Tuning a minibinder against a ladybird beetle's dihydrofolate reductase

The target was dihydrofolate reductase, an enzyme of folate metabolism, from the beetle Henosepilachna vigintioctopunctata. The site was a surface made up of one helix and the loops and strands around it.

Target sequence: MVLQYNLITTITENLGIGKDNELPFDLPTIVEYCETFCAQTKDKTKKNLMIFGRKTWDSLKDDEKPLFGLINFVLTSRDDLDVSKYPDVYVFHSWKDMNDKLINPEFKKKYETIWIGGGTELYDYAQKSEHFFRAYIMRLKKFYESDVFFPKLVDNVRRIDDERLPKGIQFHDGVEWEFEAWENTNLPKN

Starting minibinder, 65 residues: MISLKEFNRMILQLVMEADKKLDSKQMRAILEVLAASREAAKDNDDGLSEEDAKFFLDQLREILK

Modelled complex:
């Protein structure tokens, strides 16, 4: 089985993804649309899976935990996170242990798409991995003050048309934006 | 009265129940409904009447066929 990491992010014109442990913007229509996009499956008995860091988990309000409709994987070096009260939430301390779960025969029946939801360190690791498949980027055409940034996309990508994406420049929540899909050019030939 | 949060979860549930992944036209329709429902809820403490919620969901169910 080949794991395929799909990055999903909303980035500002200045590549911002965070400010003071929150998003650098308040764009609820765009954010809720992103959640809907990530939840799509072909097999209605399965869910998609979102991998994200401890800071992202901690930034969610209590009524936003867990991310609805998704299996949540929280990657952290800390061992003080108790998620036992949440269904479909798992904590891992390494990419290896997480990948071992993802390839487990019984578990792999439960999910379709692996989303990487950040932050910066997770995006950077995932796009440099042999498992890097695609990056889905909702690019805002506006500057927002930020203190956490999306890493520059690796050079080995090309822009693709994905039939699920709205085409061209969109306008919602008072901002212009575009939904981009990028694919790894170094994918194994099968 | 249904909160926008509850309504957005109903939309998400419709998407999860669809027989296939949605195309760009269908995804655009979801985007339009999210925007329209937020505008409709603006003066109602981020809530929708059950009539408005049913109207939006019925439109989506038709588009997602």
């Amino acid at each position: 089985m080949v794991l395929q990491y799909n990055l999903i992010t909303t980035i500002t014109e200045n590549l911002g993804i965070g400010k003071d442990n929150e998003l650098p913007f308040d764009l609820p229509t765009i954010v809720e649309y992103c959640e809907t996009f990530c939840a799509q499956t072909k097999d209605k008995t399965k869910k998609n899976l979102m991998i994200f860091g401890r800071k992202t988990w901690d930034s969610l309000k209590d009524d936003e935990k867990p991310l609805f409709g998704l299996i949540n994987f929280v990657l952290t070096s800390r061992d003080d996170l108790d998620v036992s009260k949440y269904p479909d939430v798992y904590v891992f301390h390494s990419w290896k242990d997480m990948n071992d779960k993802l390839i487990n025969p019984e578990f792999k029946k439960k999910y379709e798409t692996i989303w990487i939801g950040g932050g910066t360190e997770l995006y950077d690791y995932a796009q440099k991995s042999e498992h890097f498949f695609r990056a889905y980027i909702m690019r805002l055409k506006k500057f927002y003050e930020s203190d956490v940034f999306f890493p520059k996309l690796v050079d080995n990508v090309r822009r693709i048309d994905d039939e699920r994406l709205p085409k061209g420049i969109q306008f919602h929540d008072g901002v212009e934006w575009e939904f981009e899909a990028w694919e790894n050019t170094n994918l194994p030939k099968n | 009265m249904i909160s926008l949060k509850e309504f957005n979860r109903m939309i998400l549930q419709l998407v999860m129940e669809a027989d296939k992944k949605l195309d760009s036209k269908q995804m655009r329709a979801i985007l339009e409904v999210l925007a329209a429902s937020r505008e409709a809820a603006k003066d109602n403490d981020d809530g929708l009447s059950e009539e408005d919620a049913k109207f939006f969901l019925d439109q989506l169910r038709e588009i997602l066929k």

Every structure here was computed, and every reported effect rests on a prediction about the interface rather than a measurement.

At the start, the binder's first helix lay against target residues E32, T36, D63 and F68, among others. Its second helix covered Y33, F37, H172 and W177, and the loop between them passed target residues Q40 to K42. Each mutant was made from the best design so far, called the reference, and compared with it. Substitutions always refer to the binder.

1. R28L replaced an arginine in the second helix that hydrogen-bonded to target Q170. Its predicted effect on binding was neutral. The leucine only grazed target P166 and Q170, and binder N8 and R38 lost their hydrogen bond and salt bridge to target E32. These polar links apparently contributed little on balance, and the starting design remained the reference.

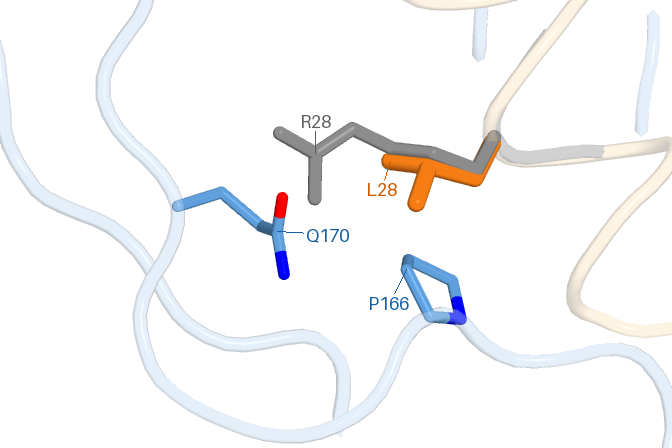
R28L beside target P166 and Q170, with the old side chain in gray, the new one in orange and target residues in blue. Only one of the repeated predictions is pictured each time, with dashes for its possible hydrogen bonds; the text counts only contacts that most of the models share.

2. D19Y changed a loop aspartate that made only glancing contact with target K42 and K44. The binder carrying it was predicted to outperform the reference. The tyrosine packed against K44, and binder K20 gained a backbone-to-backbone hydrogen bond with target T41. An aromatic ring can lie along the hydrocarbon stem of a lysine, which may have helped seat the loop. D19Y was carried forward.

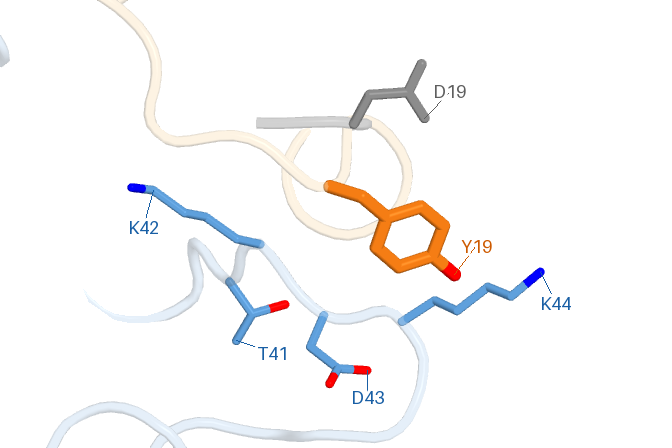
D19Y with target T41, K42, D43 and K44.

3. L12V shortened a leucine in the first helix that rested on target E35, A39 and F68. The bottom line was improved predicted binding. Valine kept E35 and F68 and traded A39 for T36, while binder M16 picked up contact with target K47. The smaller side chain may have let the helix settle more comfortably while still offering F68 a nonpolar partner. The reference now carried D19Y+L12V.

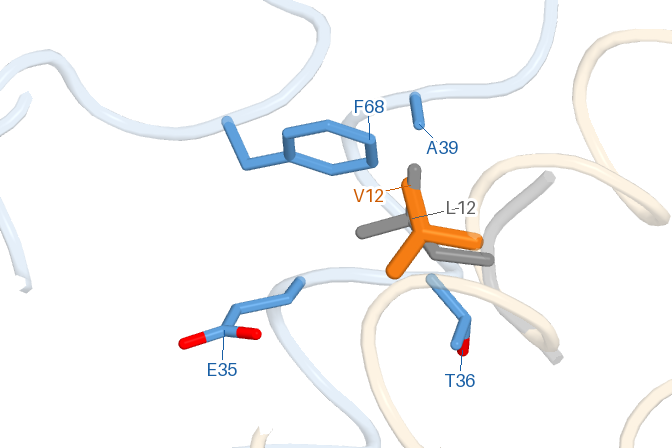
L12V with target E35, T36, A39 and F68.

4. R38L replaced an arginine in the second helix that packed on target P28 and formed a salt bridge with E32. Versus the reference, the mutant was predicted to bind about equally well. Leucine gave up the salt bridge but still met P28, and binder L31 gained contact with target P166. The charge pair seemed dispensable, perhaps because water competes well for such partners at a protein surface. The reference was unchanged.

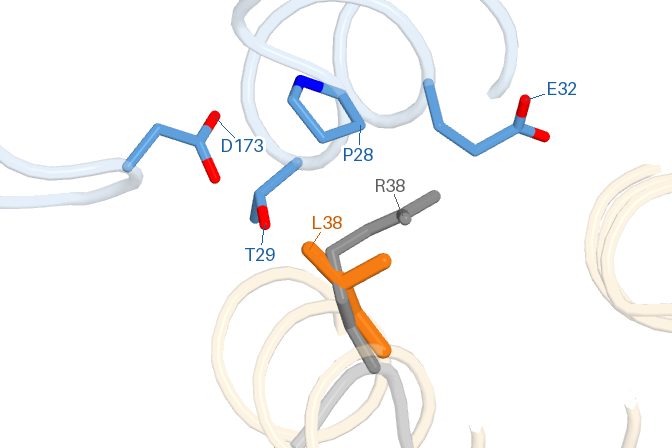
R38L with target P28, T29, E32 and D173.

5. R38Y put an aromatic ring in place of the same arginine, the partner of target P28 and E32. With it included, the binder was expected to track the reference closely. Tyrosine also packed on P28. Binder K5 gained a salt bridge to target E64, while binder M16 and I30 lost touch with target K47 and T36, respectively. These shifts apparently added up to little, and the substitution was not kept.

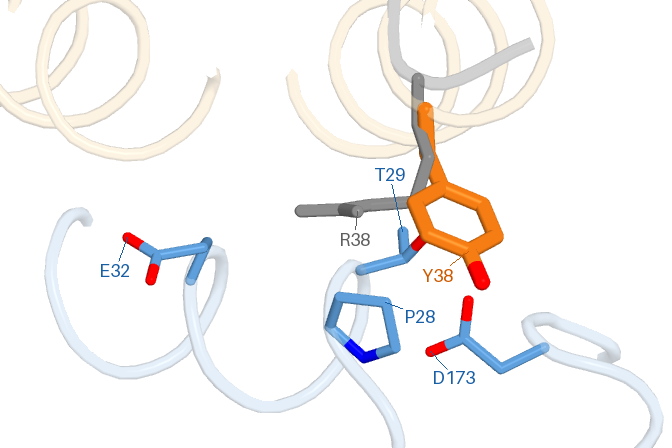
R38Y with target P28, T29, E32 and D173.

6. L22E introduced a charge at a loop leucine that both packed against target Q40 and hydrogen-bonded to it through the backbone. The predicted effect on affinity was severely detrimental. The mutant could not be placed on the target with confidence, so its contacts could not be read. Losing the nonpolar side chain may have unsettled the loop, and the target's nearby acidic D162 and E163 could have added repulsion. Leucine stayed.

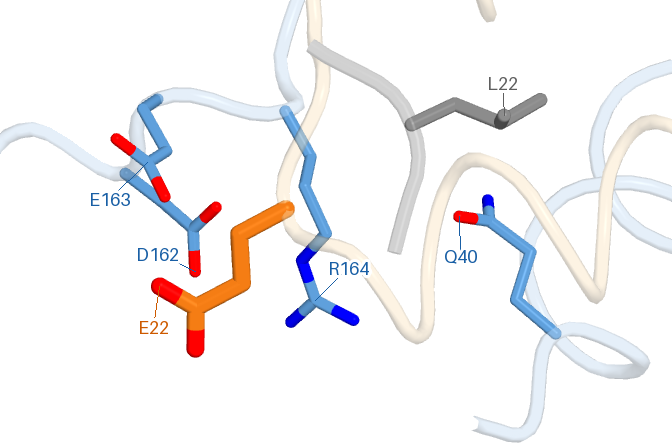
L22E laid onto the reference's pose, with target Q40, D162, E163 and R164.

7. R9K exchanged one positive side chain for another in the first helix, where arginine packed on target F68 and hydrogen-bonded to the backbone of D63. The modelled effect was neutral for binding. Lysine lost the hydrogen bond but retained the F68 contact, which suggested that the side chain's stem was more useful than its tip. The reference kept its arginine.

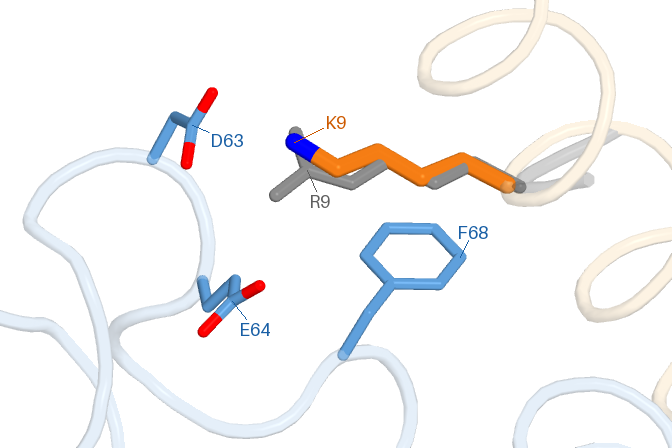
R9K with target D63, E64 and F68.

8. R38V tried a small, branched residue where arginine met target P28 and E32. This mutant roughly matched the reference in predicted binding and was not retained. Valine still reached P28, and binder K5 again formed a salt bridge with target E64. Since arginine, leucine, tyrosine and valine all performed similarly, a modest contact with the proline appeared to be enough here.

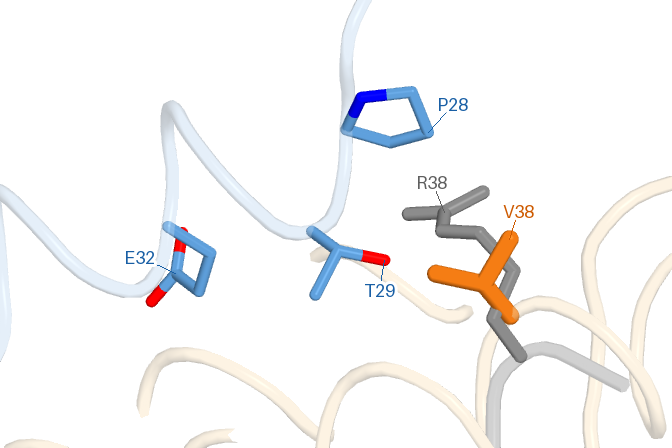
R38V with target P28, T29 and E32.

9. K5Q removed the charge from a lysine in the first helix that lay against target D63 and formed a salt bridge with it. Predicted binding came out essentially unaffected. Glutamine only brushed D63 and E64, so most of the contact disappeared at no apparent cost. This end of the helix probably carried little of the interface, and the reference did not change.

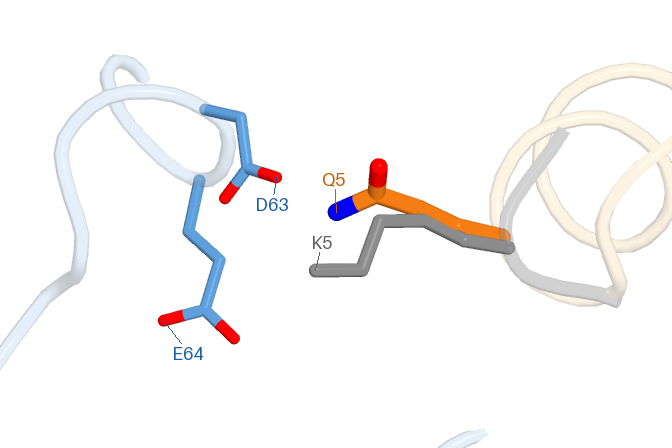
K5Q with target D63 and E64.

10. R9E reversed the charge of the arginine that touched target F68 and the backbone of D63. Compared with the reference, it was computed to bind about as well. Glutamate still packed on F68, and binder K5 took over hydrogen bonding to the D63 backbone. Even near the target's acidic D63 and E64, charge seemed unimportant, as all three residues tried here could lay their methylene groups against the ring. R9E was not carried forward.

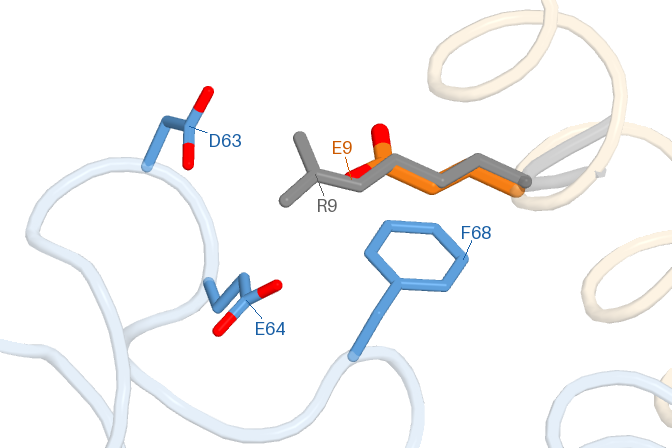
R9E with target D63, E64 and F68.

11. K20Y replaced the loop lysine whose backbone hydrogen-bonded to the backbone of target T41. With this substitution, the binder was expected to fall far short of the reference. Tyrosine scarcely reached T41, and the hydrogen bond was gone. New bonds from binder K5 and R28 to the backbones of target D63 and K167 did not compensate. A side chain influences which backbone shapes are comfortable, so the bulky ring may have shifted the loop. Lysine was retained.

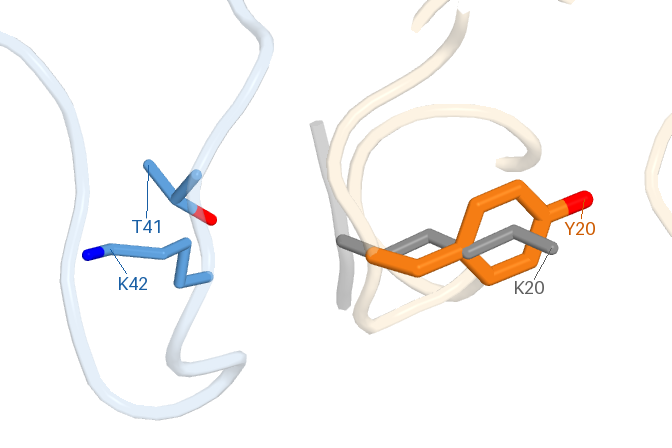
K20Y with target T41 and K42.

12. M27Y enlarged a methionine in the second helix that packed on target Y33 and F37. The expected effect on affinity was detrimental. Tyrosine kept both partners, reached target R164 and Q40, and hydrogen-bonded to Q40. However, the binder's loop rearranged: Y19 and K21 gained contacts with target D43 and E163, and the K20 backbone switched from target T41 to Q40. Binder M16 also left target K47. The rigid ring probably crowded a space that suited flexible methionine, and the mutant was set aside.

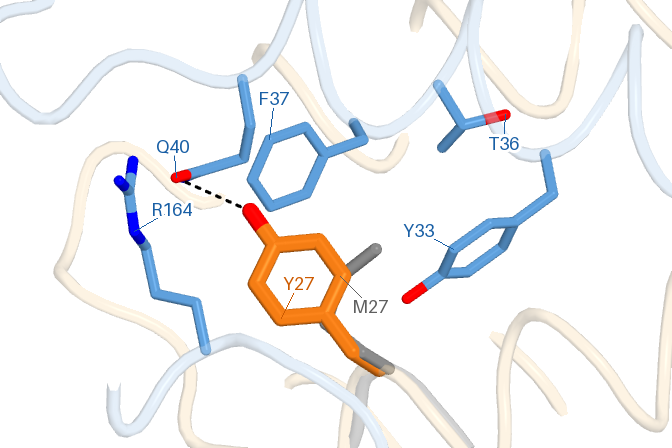
M27Y with target Y33, T36, F37, Q40 and R164.

13. K20D placed a short acidic residue at the lysine whose backbone paired with target T41. The prediction was unfavorable for binding. Aspartate barely reached target T41, K42 and K44, and the backbone bond vanished. Binder Y19 also came off K44, although the backbone of binder A18 gained a hydrogen bond to that lysine. Aspartate and tyrosine are very different, yet both broke the T41 pairing, which pointed to loop geometry as the likely cause. The reference stayed as it was.

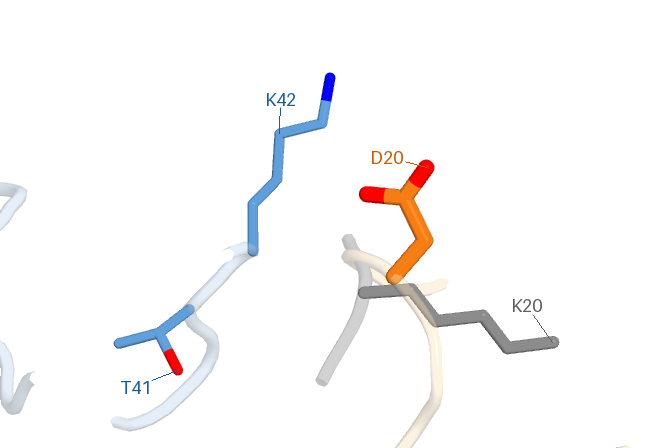
K20D with target T41 and K42.

14. L22Q put an uncharged polar residue at the leucine that packed against target Q40 and bonded to it through the backbone. This mutant was predicted to underperform the reference by a wide margin and was discarded. As with glutamate, no reliable bound arrangement emerged. Charge repulsion could not explain both results, so the likelier reason was that this position needed leucine's nonpolar bulk, perhaps to hold the loop in shape.

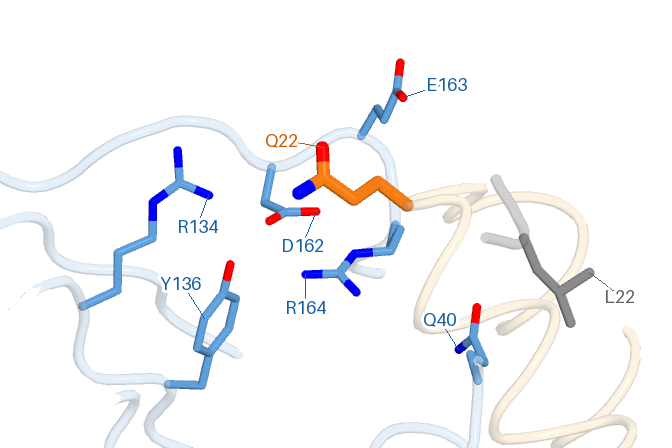
L22Q laid onto the reference's pose, with target Q40, R134, Y136, D162, E163 and R164.

15. R28L was tried again, now on the D19Y+L12V reference, where the arginine still hydrogen-bonded to target Q170. The bottom line was no real change in predicted binding. Leucine made only slight contact with Q170, and no other contacts changed. The hydrogen bond thus looked optional in both backgrounds, and the reference kept R28.

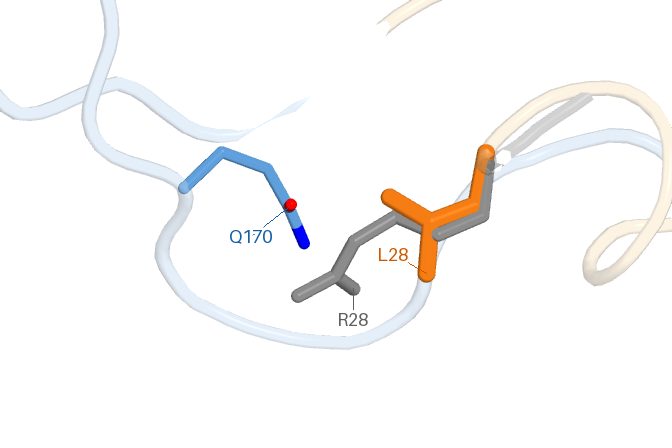
R28L with target Q170.

16. K21F replaced a loop lysine that packed on target Q40, K42 and R164, with its positive charge close to that of R164. Versus the reference, the mutant was predicted to bind better. Phenylalanine kept those partners and added T41, although binder M16 lost contact with target K47. The substitution probably helped by removing repulsion and offering a ring to the long lysine and arginine side chains. K21F was carried forward.

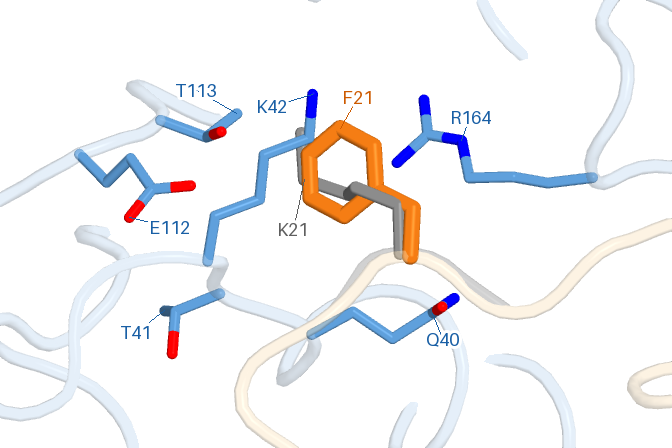
K21F with target Q40, T41, K42, E112, T113 and R164.

The best design overall carried L12V+D19Y+K21F. It was predicted to bind far better than the starting design, and its interface was modelled with confidence.

Final sequence: MISLKEFNRMIVQLVMEAYKFLDSKQMRAILEVLAASREAAKDNDDGLSEEDAKFFLDQLREILK

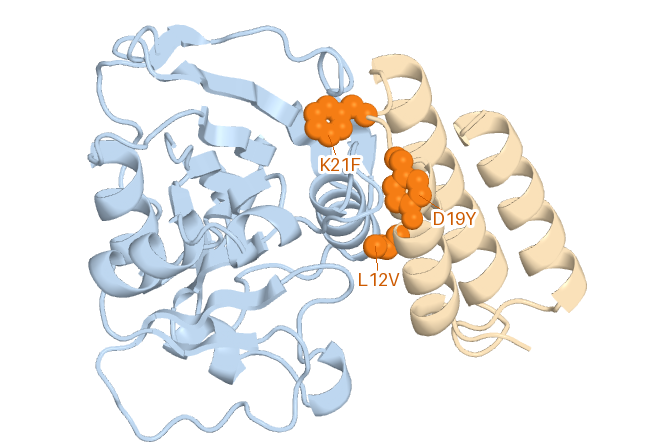
The final complex, with the target in pale blue, the binder in pale orange and the side chains that differ from the start as orange spheres.

For this target, the predictions favor a well-seated binder loop along target Q40 to K44. They favor aromatic residues at binder positions 19 and 21, facing the target's K44 and its K42 and R164, respectively. Between them, lysine at 20 preserved the backbone pairing with target T41, and leucine at 22 supported the backbone bond to Q40.

On the helices, the predictions favor compact valine over leucine at binder position 12, against target F68, and flexible methionine over tyrosine at 27, against Y33 and F37. Binder L31 and L34 also packed around target Y33, though neither was varied. Binder positions 5, 9, 28 and 38 tolerated every substitution tried, so their salt bridges and hydrogen bonds appear to be low priorities.

The predictions argue against a polar residue at binder position 22, tyrosine or aspartate at 20, a bulky ring at 27, and a positive charge at 21 beside target R164. Extra contacts were no guarantee of better predicted binding when they came at the cost of the loop's backbone bond to target T41.